Design review of a nanobody against an algal WD40 domain

The target is an anaphase-promoting complex subunit 4 WD40 domain-containing protein from Heterosigma akashiwo, possibly one domain of it. Its site combines exposed loops with strands bearing aromatic, aliphatic and charged side chains. All structures and outcomes here are model predictions, not laboratory measurements.

Target sequence: MCACTTTLRATSSCNAADVAPDGAAVLTGHQDGGLRFWDVRSGAKVNDIKSLHQSQITSVMYSPDNASTILTNSRDNTLKLVDARTYEVITTMSHPSYRTSYNWSRTTFSPNGAYAAAGSGDGSVFVFDVYDGSVKTILTHHRSAVSSCYWSSSQLMSCDREGFLTLWS

Starting nanobody: QVQLVETGGGLVQAGGSLRLSCATSGFDLSRSVSGWYRQAPGKERELVASIYVNGIIRYADSVKGRFTISRDNAKNTISLEMNSLKPDDTAVYYCNINDEDKILEFNWGQGTQVTVSS

Predicted starting complex, target first:
């Protein structure tokens, strides 16, 4: 039997969420471009980075190094690396050909936290270095917009609007 | 081809120290992201410490000040010095290497068990 234990309310629509490894904190990305932090036990908003992005945040994810940083993606066609302790932007990642197509577009860290993979509207998957912001590679195969990337310890995966899944090696 | 072998795990009392070593072959460590990870029973694998290509070192908050990661390119080894060990540090410890020239290849060792008794 499942039941709701806590409801958290924000002033802007939530497009993406992630939970810290200890389960005590939740991170949310919103339509207003804001990034919000919540304490699960109290239900209180701990912090709010208003207008982190110039458009809707589509994806949020804690880094695999016990959540020391946060990866965000936005319809403003940038990704940002944010320090989870200071709430400061470490890196803004962009490229003239990188375009986010959906409010639900999902980006991901590599397993070691050094890279971010992001699908673009032209069918490319961009791999960025999260600390210097450079594009390390652009992976091409999809023939339509890539909406989601997932990077397991053994495999990067991406899927597109037409229902194709690519397993990269 | 490429290989990673972790050693140095064992049983130690709380407050004690251990030094883990990862012997590597087939990698250029100067062009690789190197890291130590751990996985306790019933938990997800978590990053403990890493050395990035640009030399930045990052630690999980739970080990900062107690653990030290280092890399010896001449000996092809990555080490983790673990001091002031706590029962919560009990886990299988894995090393991991990612060569920037083979960005999609994440290479893991088989792991070494660390058990900290109180």
């Amino acid at each position: 039997m499942c039941a709701c234990t806590t409801t958290l309310r924000a002033t802007s629509s939530c497009n993406a969420a992630d939970v810290a490894p200890d389960g005590a904190a939740v991170l949310t990305g919103h339509q207003d471009g804001g990034l919000r932090f919540w304490d699960v036990r109290s239900g209180a908003k701990v912090n709010d980075i208003k207008s982190l992005h110039q458009s809707q945040i589509t994806s949020v994810m804690y880094s695999p190094d016990n959540a020391s940083t946060i990866l965000t993606n936005s319809r403003d066609n940038t990704l940002k690396l944010v320090d989870a302790r200071t709430y400061e932007v470490i890196t803004t990642m962009s490229h003239p050909s990188y375009r986010t197509s959906y409010n639900w577009s999902r980006t991901t860290f590599s397993p070691n936290g050094a890279y971010a993979a992001a699908g673009s509207g032209d069918g490319s998957v961009f791999v960025f270095d999260v600390y210097d912001g450079s594009v390390k590679t652009i992976l091409t195969h999809h023939r339509s917009a890539v909406s989601s990337c997932y990077w397991s310890s053994s495999q990067l995966m991406s899927c597109d609007r037409e229902g194709f899944l690519t397993l990269w090696s | 081809q490429v290989q990673l072998v972790e050693t140095g795990g064992g049983l130690v009392q709380a407050g004690g120290s251990l030094r883990l070593s990862c012997a590597t072959s087939g990698f250029d460590l100067s062009r690789s992201v190197s890291g130590w990870y751990r996985q306790a029973p019933g938990k997800e694998r978590e990053l403990v410490a890493s050395i990035y290509v640009n030399g930045i070192i990052r630690y999980a908050d739970s080990v900062k000040g107690r653990f030290t990661i280092s890399r010896d390119n001449a000996k092809n080894t990555i080490s983790l010095e673990m001091n002031s060990l706590k029962p919560d540090d009990t886990a299988v410890y894995y090393c991991n290497i990612n060569d920037e020239d083979k960005i999609l290849e994440f290479n893991w060792g088989q792991g070494t068990q660390v058990t900290v008794s109180s």

Numbering is sequential along each chain, not an antibody scheme. Swaps are always in the binder, and the starting design is the first lead.

Step 1 combines Y52H, I103T and L104V. In CDR2, Y52 hydrogen-bonds to the target's N112 backbone and rests on A114 and Y131. In CDR3, I103 lies against target Y115, V127 and K136, and L104 against W151, L156, W168 and S169. Predicted affinity is much lower, with no reliable pose. All three side chains shrink, so lost hydrophobic contact is a plausible cause.

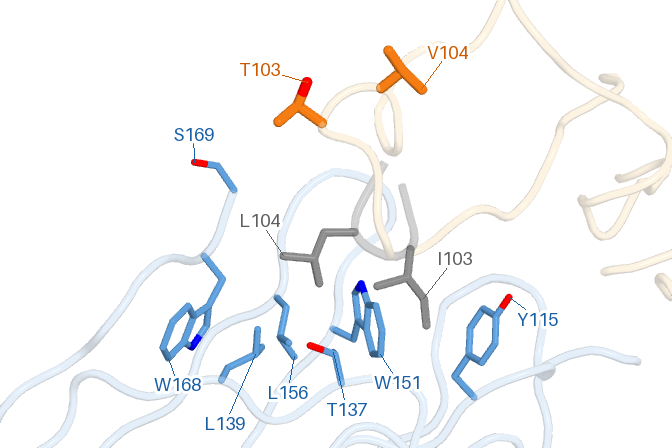
I103T and L104V overlaid on the earlier pose near target Y115, W151 and L156, with old side chains gray, new ones orange and target residues blue. Dashes in these pictures mark polar contacts in a single prediction; the text goes by what most predictions agree on, which may be fewer bonds.

Step 2 tries R58Q, N98F and L104M. In CDR2, R58 forms a salt bridge with target D65 and hydrogen bonds with S68 and Y131. In CDR3, N98 hydrogen-bonds to target Y115, while L104 sits by W151. The set is expected to reduce affinity sharply, and no dependable pose emerges. Losing a charge and a polar partner may outweigh any added nonpolar surface.

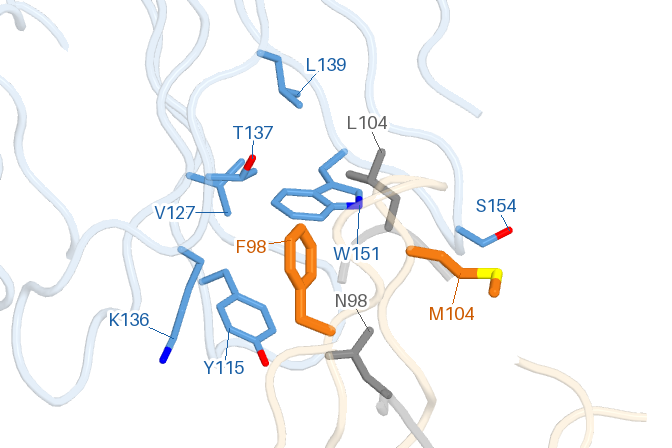
L104M and N98F near target Y115, L139 and W151.

Step 3 pairs R58K with I103E, changing the partners of target D65 and Y115. Predicted affinity falls steeply, and the binder's placement is uncertain. Lysine keeps the charge but lacks arginine's broad hydrogen-bonding group, while glutamate brings charge to a largely nonpolar patch. Either could be responsible.

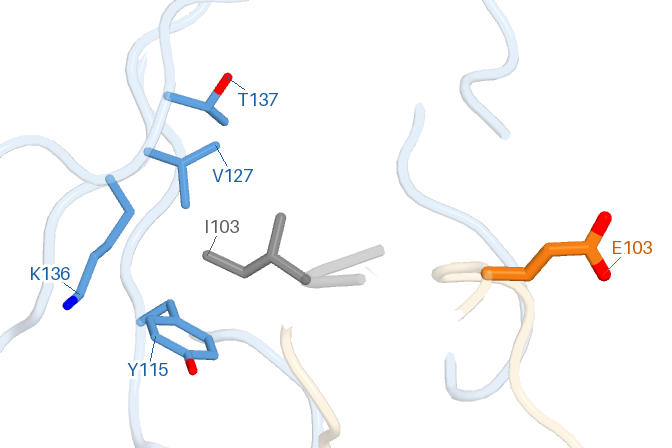
I103E overlaid on the earlier pose, with target Y115, V127 and K136.

Step 4 makes V33L and E100S. V33, in CDR1, touches target N112 and A114. E100, in CDR3, pairs with target K136 but also lies near the like-charged D129. Predicted affinity is lower, without a trustworthy pose. Leucine may crowd the loop, or the salt bridge may be missed.

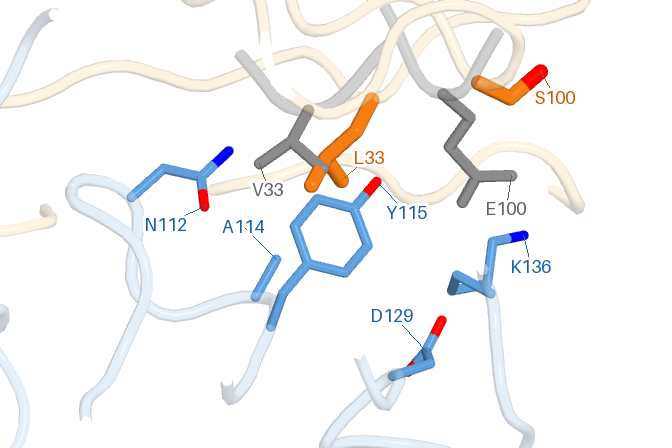
V33L and E100S with target N112, A114, D129 and K136.

Step 5 brings together Y52L, E100P and L104F, at positions facing target Y131, K136 and W151 respectively. These swaps are expected to reduce affinity greatly, and the model settles on no pose. Removing the ring at 52 or constraining CDR3 with proline could explain it, but the effects cannot be separated.

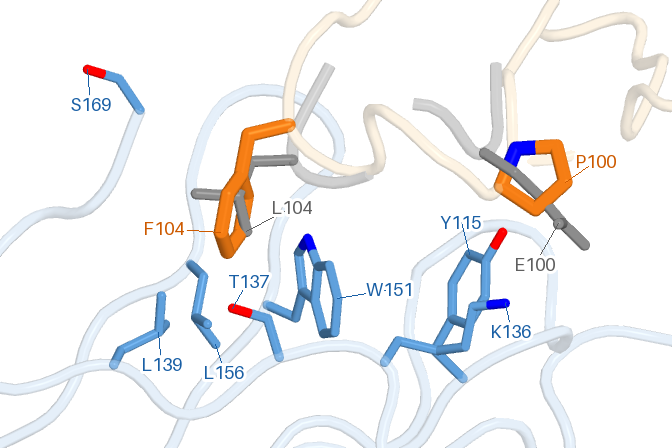
L104F and E100P near target K136, W151 and L156.

Step 6 tests L104I and F106L in CDR3. L104 occupies the target's W151 patch, and F106 contacts S110, P111, N112 and W151. Predicted affinity is far lower, with no convincing pose. Both positions stay hydrophobic, which suggests that shape matters too.

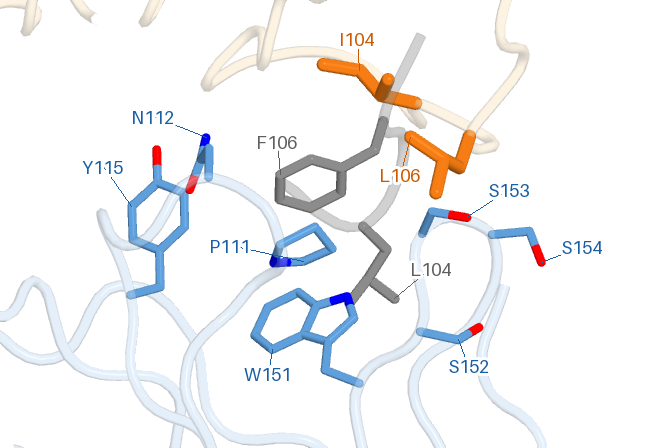
L104I and F106L overlaid on the earlier pose, with target P111, N112 and W151.

Step 7 is F106A alone, removing the ring beside target P111 and W151. Predicted affinity is about unchanged, and the starting design remains the current lead. Alanine only grazes target S153 and S154. Binder L104 trades W151 for L139, V33 gains Y115 and D61 gains N66, while the hydrogen bonds from L47 to P64 and N98 to Y115 disappear. The ring seems dispensable here, perhaps because the interface readjusts. That casts some suspicion on L104I in step 6.

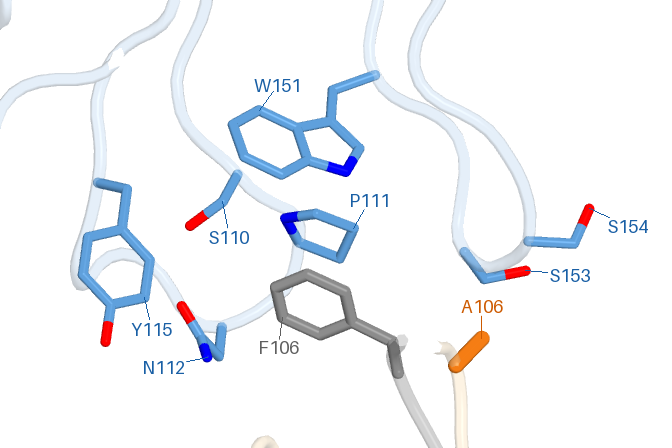
F106A with target P111, N112, W151 and S153.

Step 8 combines Y52F, L104F and F106Y. The old residues meet the target's N112 backbone and Y131, its W151 patch, and its P111 loop, respectively. Predicted affinity is higher, and this becomes the current lead. F52 gives up the hydrogen bond but lies on target G113, A114 and Y131. F104 keeps leucine's partners, and Y106 touches P111 and N112. Binder I103 reaches W151, and N98 shifts its hydrogen bond from Y115 to N112, while framework Y37 and L47 lose theirs to the target backbone. A larger ring at 104 may cover the aromatic patch better, though no swap is isolated. L104F is evidently tolerable, so its companions look more suspect in step 5.

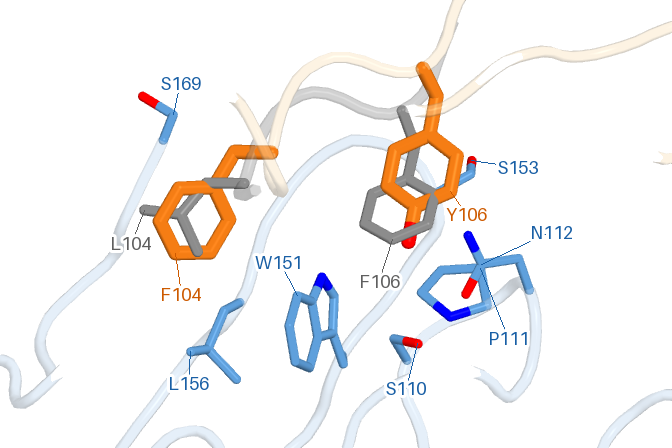
L104F and F106Y with target P111, N112, W151 and L156.

Step 9 introduces V33S and Y106E. V33 rests on target N112 and A114, and Y106 on P111 and N112. The pair is expected to reduce affinity substantially and yields no reliable pose. Since alanine was tolerated at 106, the new charge or the loss of valine's packing seems a likelier cause than the missing ring.

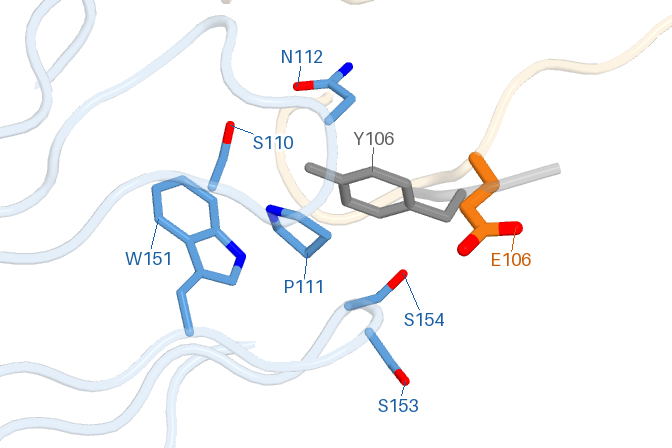
Y106E with target P111, N112 and W151.

Step 10 makes E100S and I103V. In the current lead, E100 has its salt bridge to target K136, and I103 contacts Y115, V127 and W151. This pair is expected to enhance affinity, and both swaps carry forward. S100 makes a backbone hydrogen bond with K136, and V103 lies against Y115 and K136. Binder N98 regains its hydrogen bond to Y115 and packs against it, F104 adds L139, and Y106 leaves P111. Smaller side chains may let CDR3 settle more snugly. The salt bridge appears unnecessary, which points toward V33L in step 4, although the background differs.

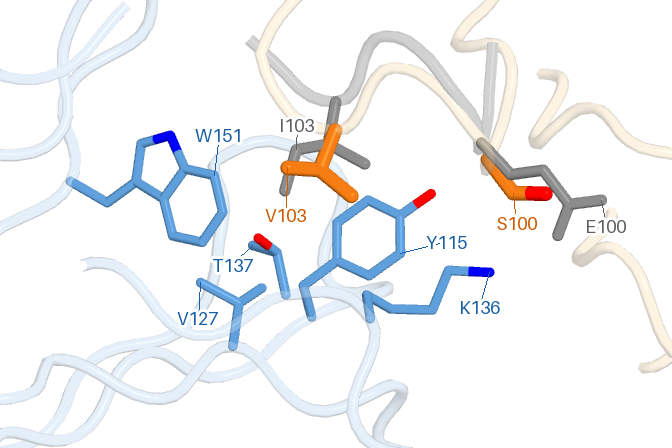
I103V and E100S with target Y115, V127 and K136.

Step 11 is S50H, at a CDR2 position that only brushes target N112. Predicted affinity is lower. Histidine contacts N112 and hydrogen-bonds to its backbone, but binder V33 loses N112 and L47 loses P64. The added bulk probably displaces neighboring contacts worth more than the new bond.

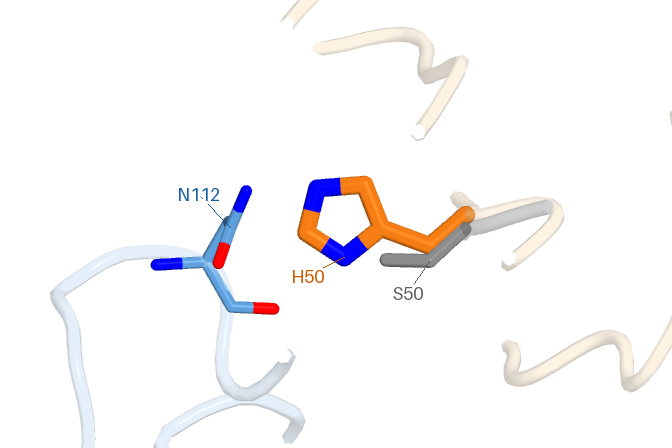
S50H beside target N112.

Step 12 is N54Q, in CDR2, where asparagine scarcely reaches target Y131. The swap is expected to enhance affinity and joins the current lead. Glutamine lies against Y131 and hydrogen-bonds to target D129 and D132. Its extra methylene likely brings the amide within reach of these acidic residues.

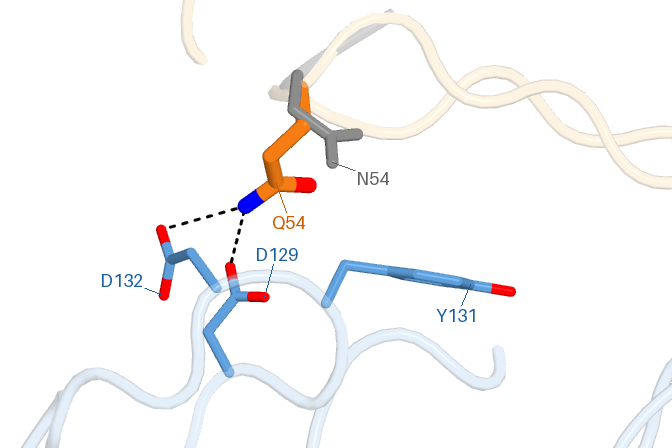
N54Q with target D129, Y131 and D132.

Step 13 tries R58N, V103A and Y106F. R58 now forms its salt bridge with target D83 and still hydrogen-bonds to Y131. V103 touches target Y115 and K136, and Y106 touches N112 and S154. Predicted affinity drops markedly, leaving no credible pose. Asparagine cannot replace the salt bridge, and alanine offers little packing, so both may contribute.

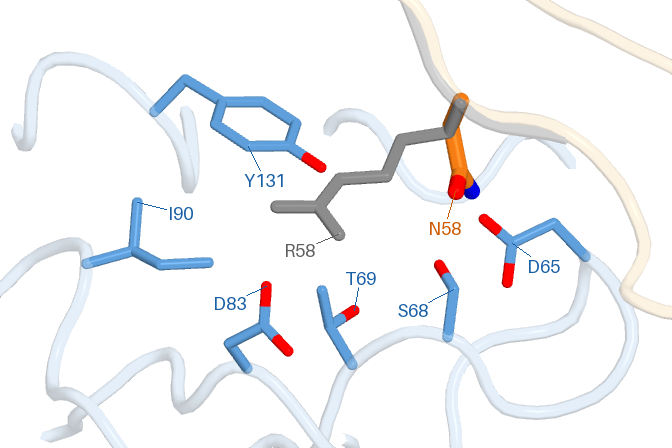
R58N overlaid on the earlier pose, with target D65, D83 and Y131.

Step 14 combines F52Y, R58P and V103L. F52 lies on target G113, A114 and Y131, R58 engages D83 and Y131, and V103 meets Y115 and K136. Predicted affinity is much lower. Y52 adds hydrogen bonds to the N112 and G113 backbone, and L103 touches Y115, V127 and T137, but P58 merely contacts D65. Binder Q54 loses its packing on Y131, and N98 loses Y115. Removing arginine likely costs heavily, and proline may also distort its strand.

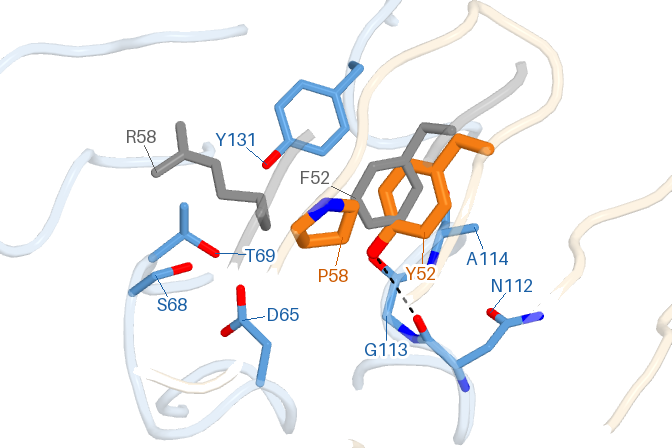
F52Y and R58P with target D65, N112, G113 and Y131.

Step 15 makes F52T, R58L and D101N. F52 covers the target's G113 loop and Y131, R58 pairs with D83, and D101, in CDR3, only skims K136. The combination is expected to reduce affinity strongly. T52 retains just Y131, L58 touches D65 and G113, and N101 has no stable partner. Binder Y37 and S50 gain hydrogen bonds to the N112 backbone and D61 touches N66, but N98 loses its bond to N112 and S100 its bond to K136. The gains apparently cannot replace the ring and the salt bridge.

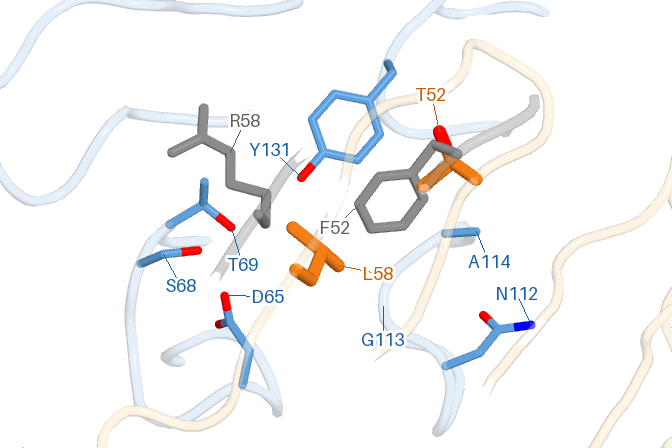
R58L and F52T with target D65, G113, A114 and Y131.

The best design overall comes from step 12 and carries Y52F, N54Q, E100S, I103V, L104F and F106Y. Its predicted affinity is far higher than the starting design's, and its interface is modelled with confidence.

Final nanobody: QVQLVETGGGLVQAGGSLRLSCATSGFDLSRSVSGWYRQAPGKERELVASIFVQGIIRYADSVKGRFTISRDNAKNTISLEMNSLKPDDTAVYYCNINDSDKVFEYNWGQGTQVTVSS

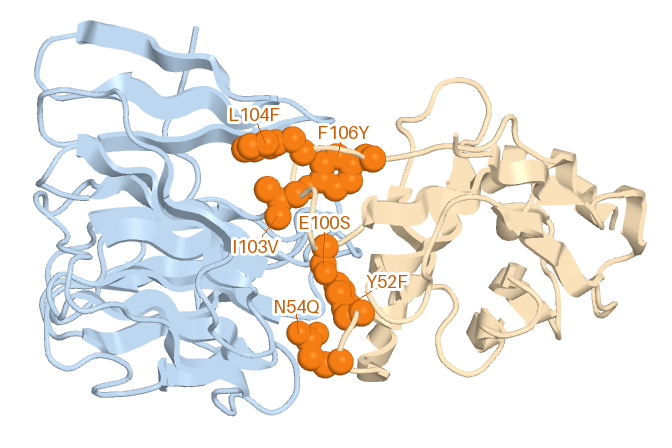
The final complex, target pale blue and binder pale orange, with side chains that differ from the start as orange spheres.

Against this target, the predictions favor phenylalanine at binder position 104 for the patch of L139, W151, L156 and W168, and phenylalanine at 52 over G113, A114 and Y131. They favor compact S100 and V103 near target K136 and Y115, with N98 bonding to N112 and Y115. These preferences come from combined swaps. The clearest single gain is Q54, whose amide reaches target D129 and D132.

Keep binder R58 facing the target's acidic residues, since every variant replacing it has much lower predicted affinity, although each also carries other swaps. V33 is worth retaining on similar evidence, and framework L47 and D61 maintain contacts with the target's P64 loop and R85. Position 106 can do without its ring, at least in the starting design. The predictions argue against bulk at 50 and, less directly, against acidic residues at 103 or 106, nonaromatic residues at 52 and beta-branched residues at 104.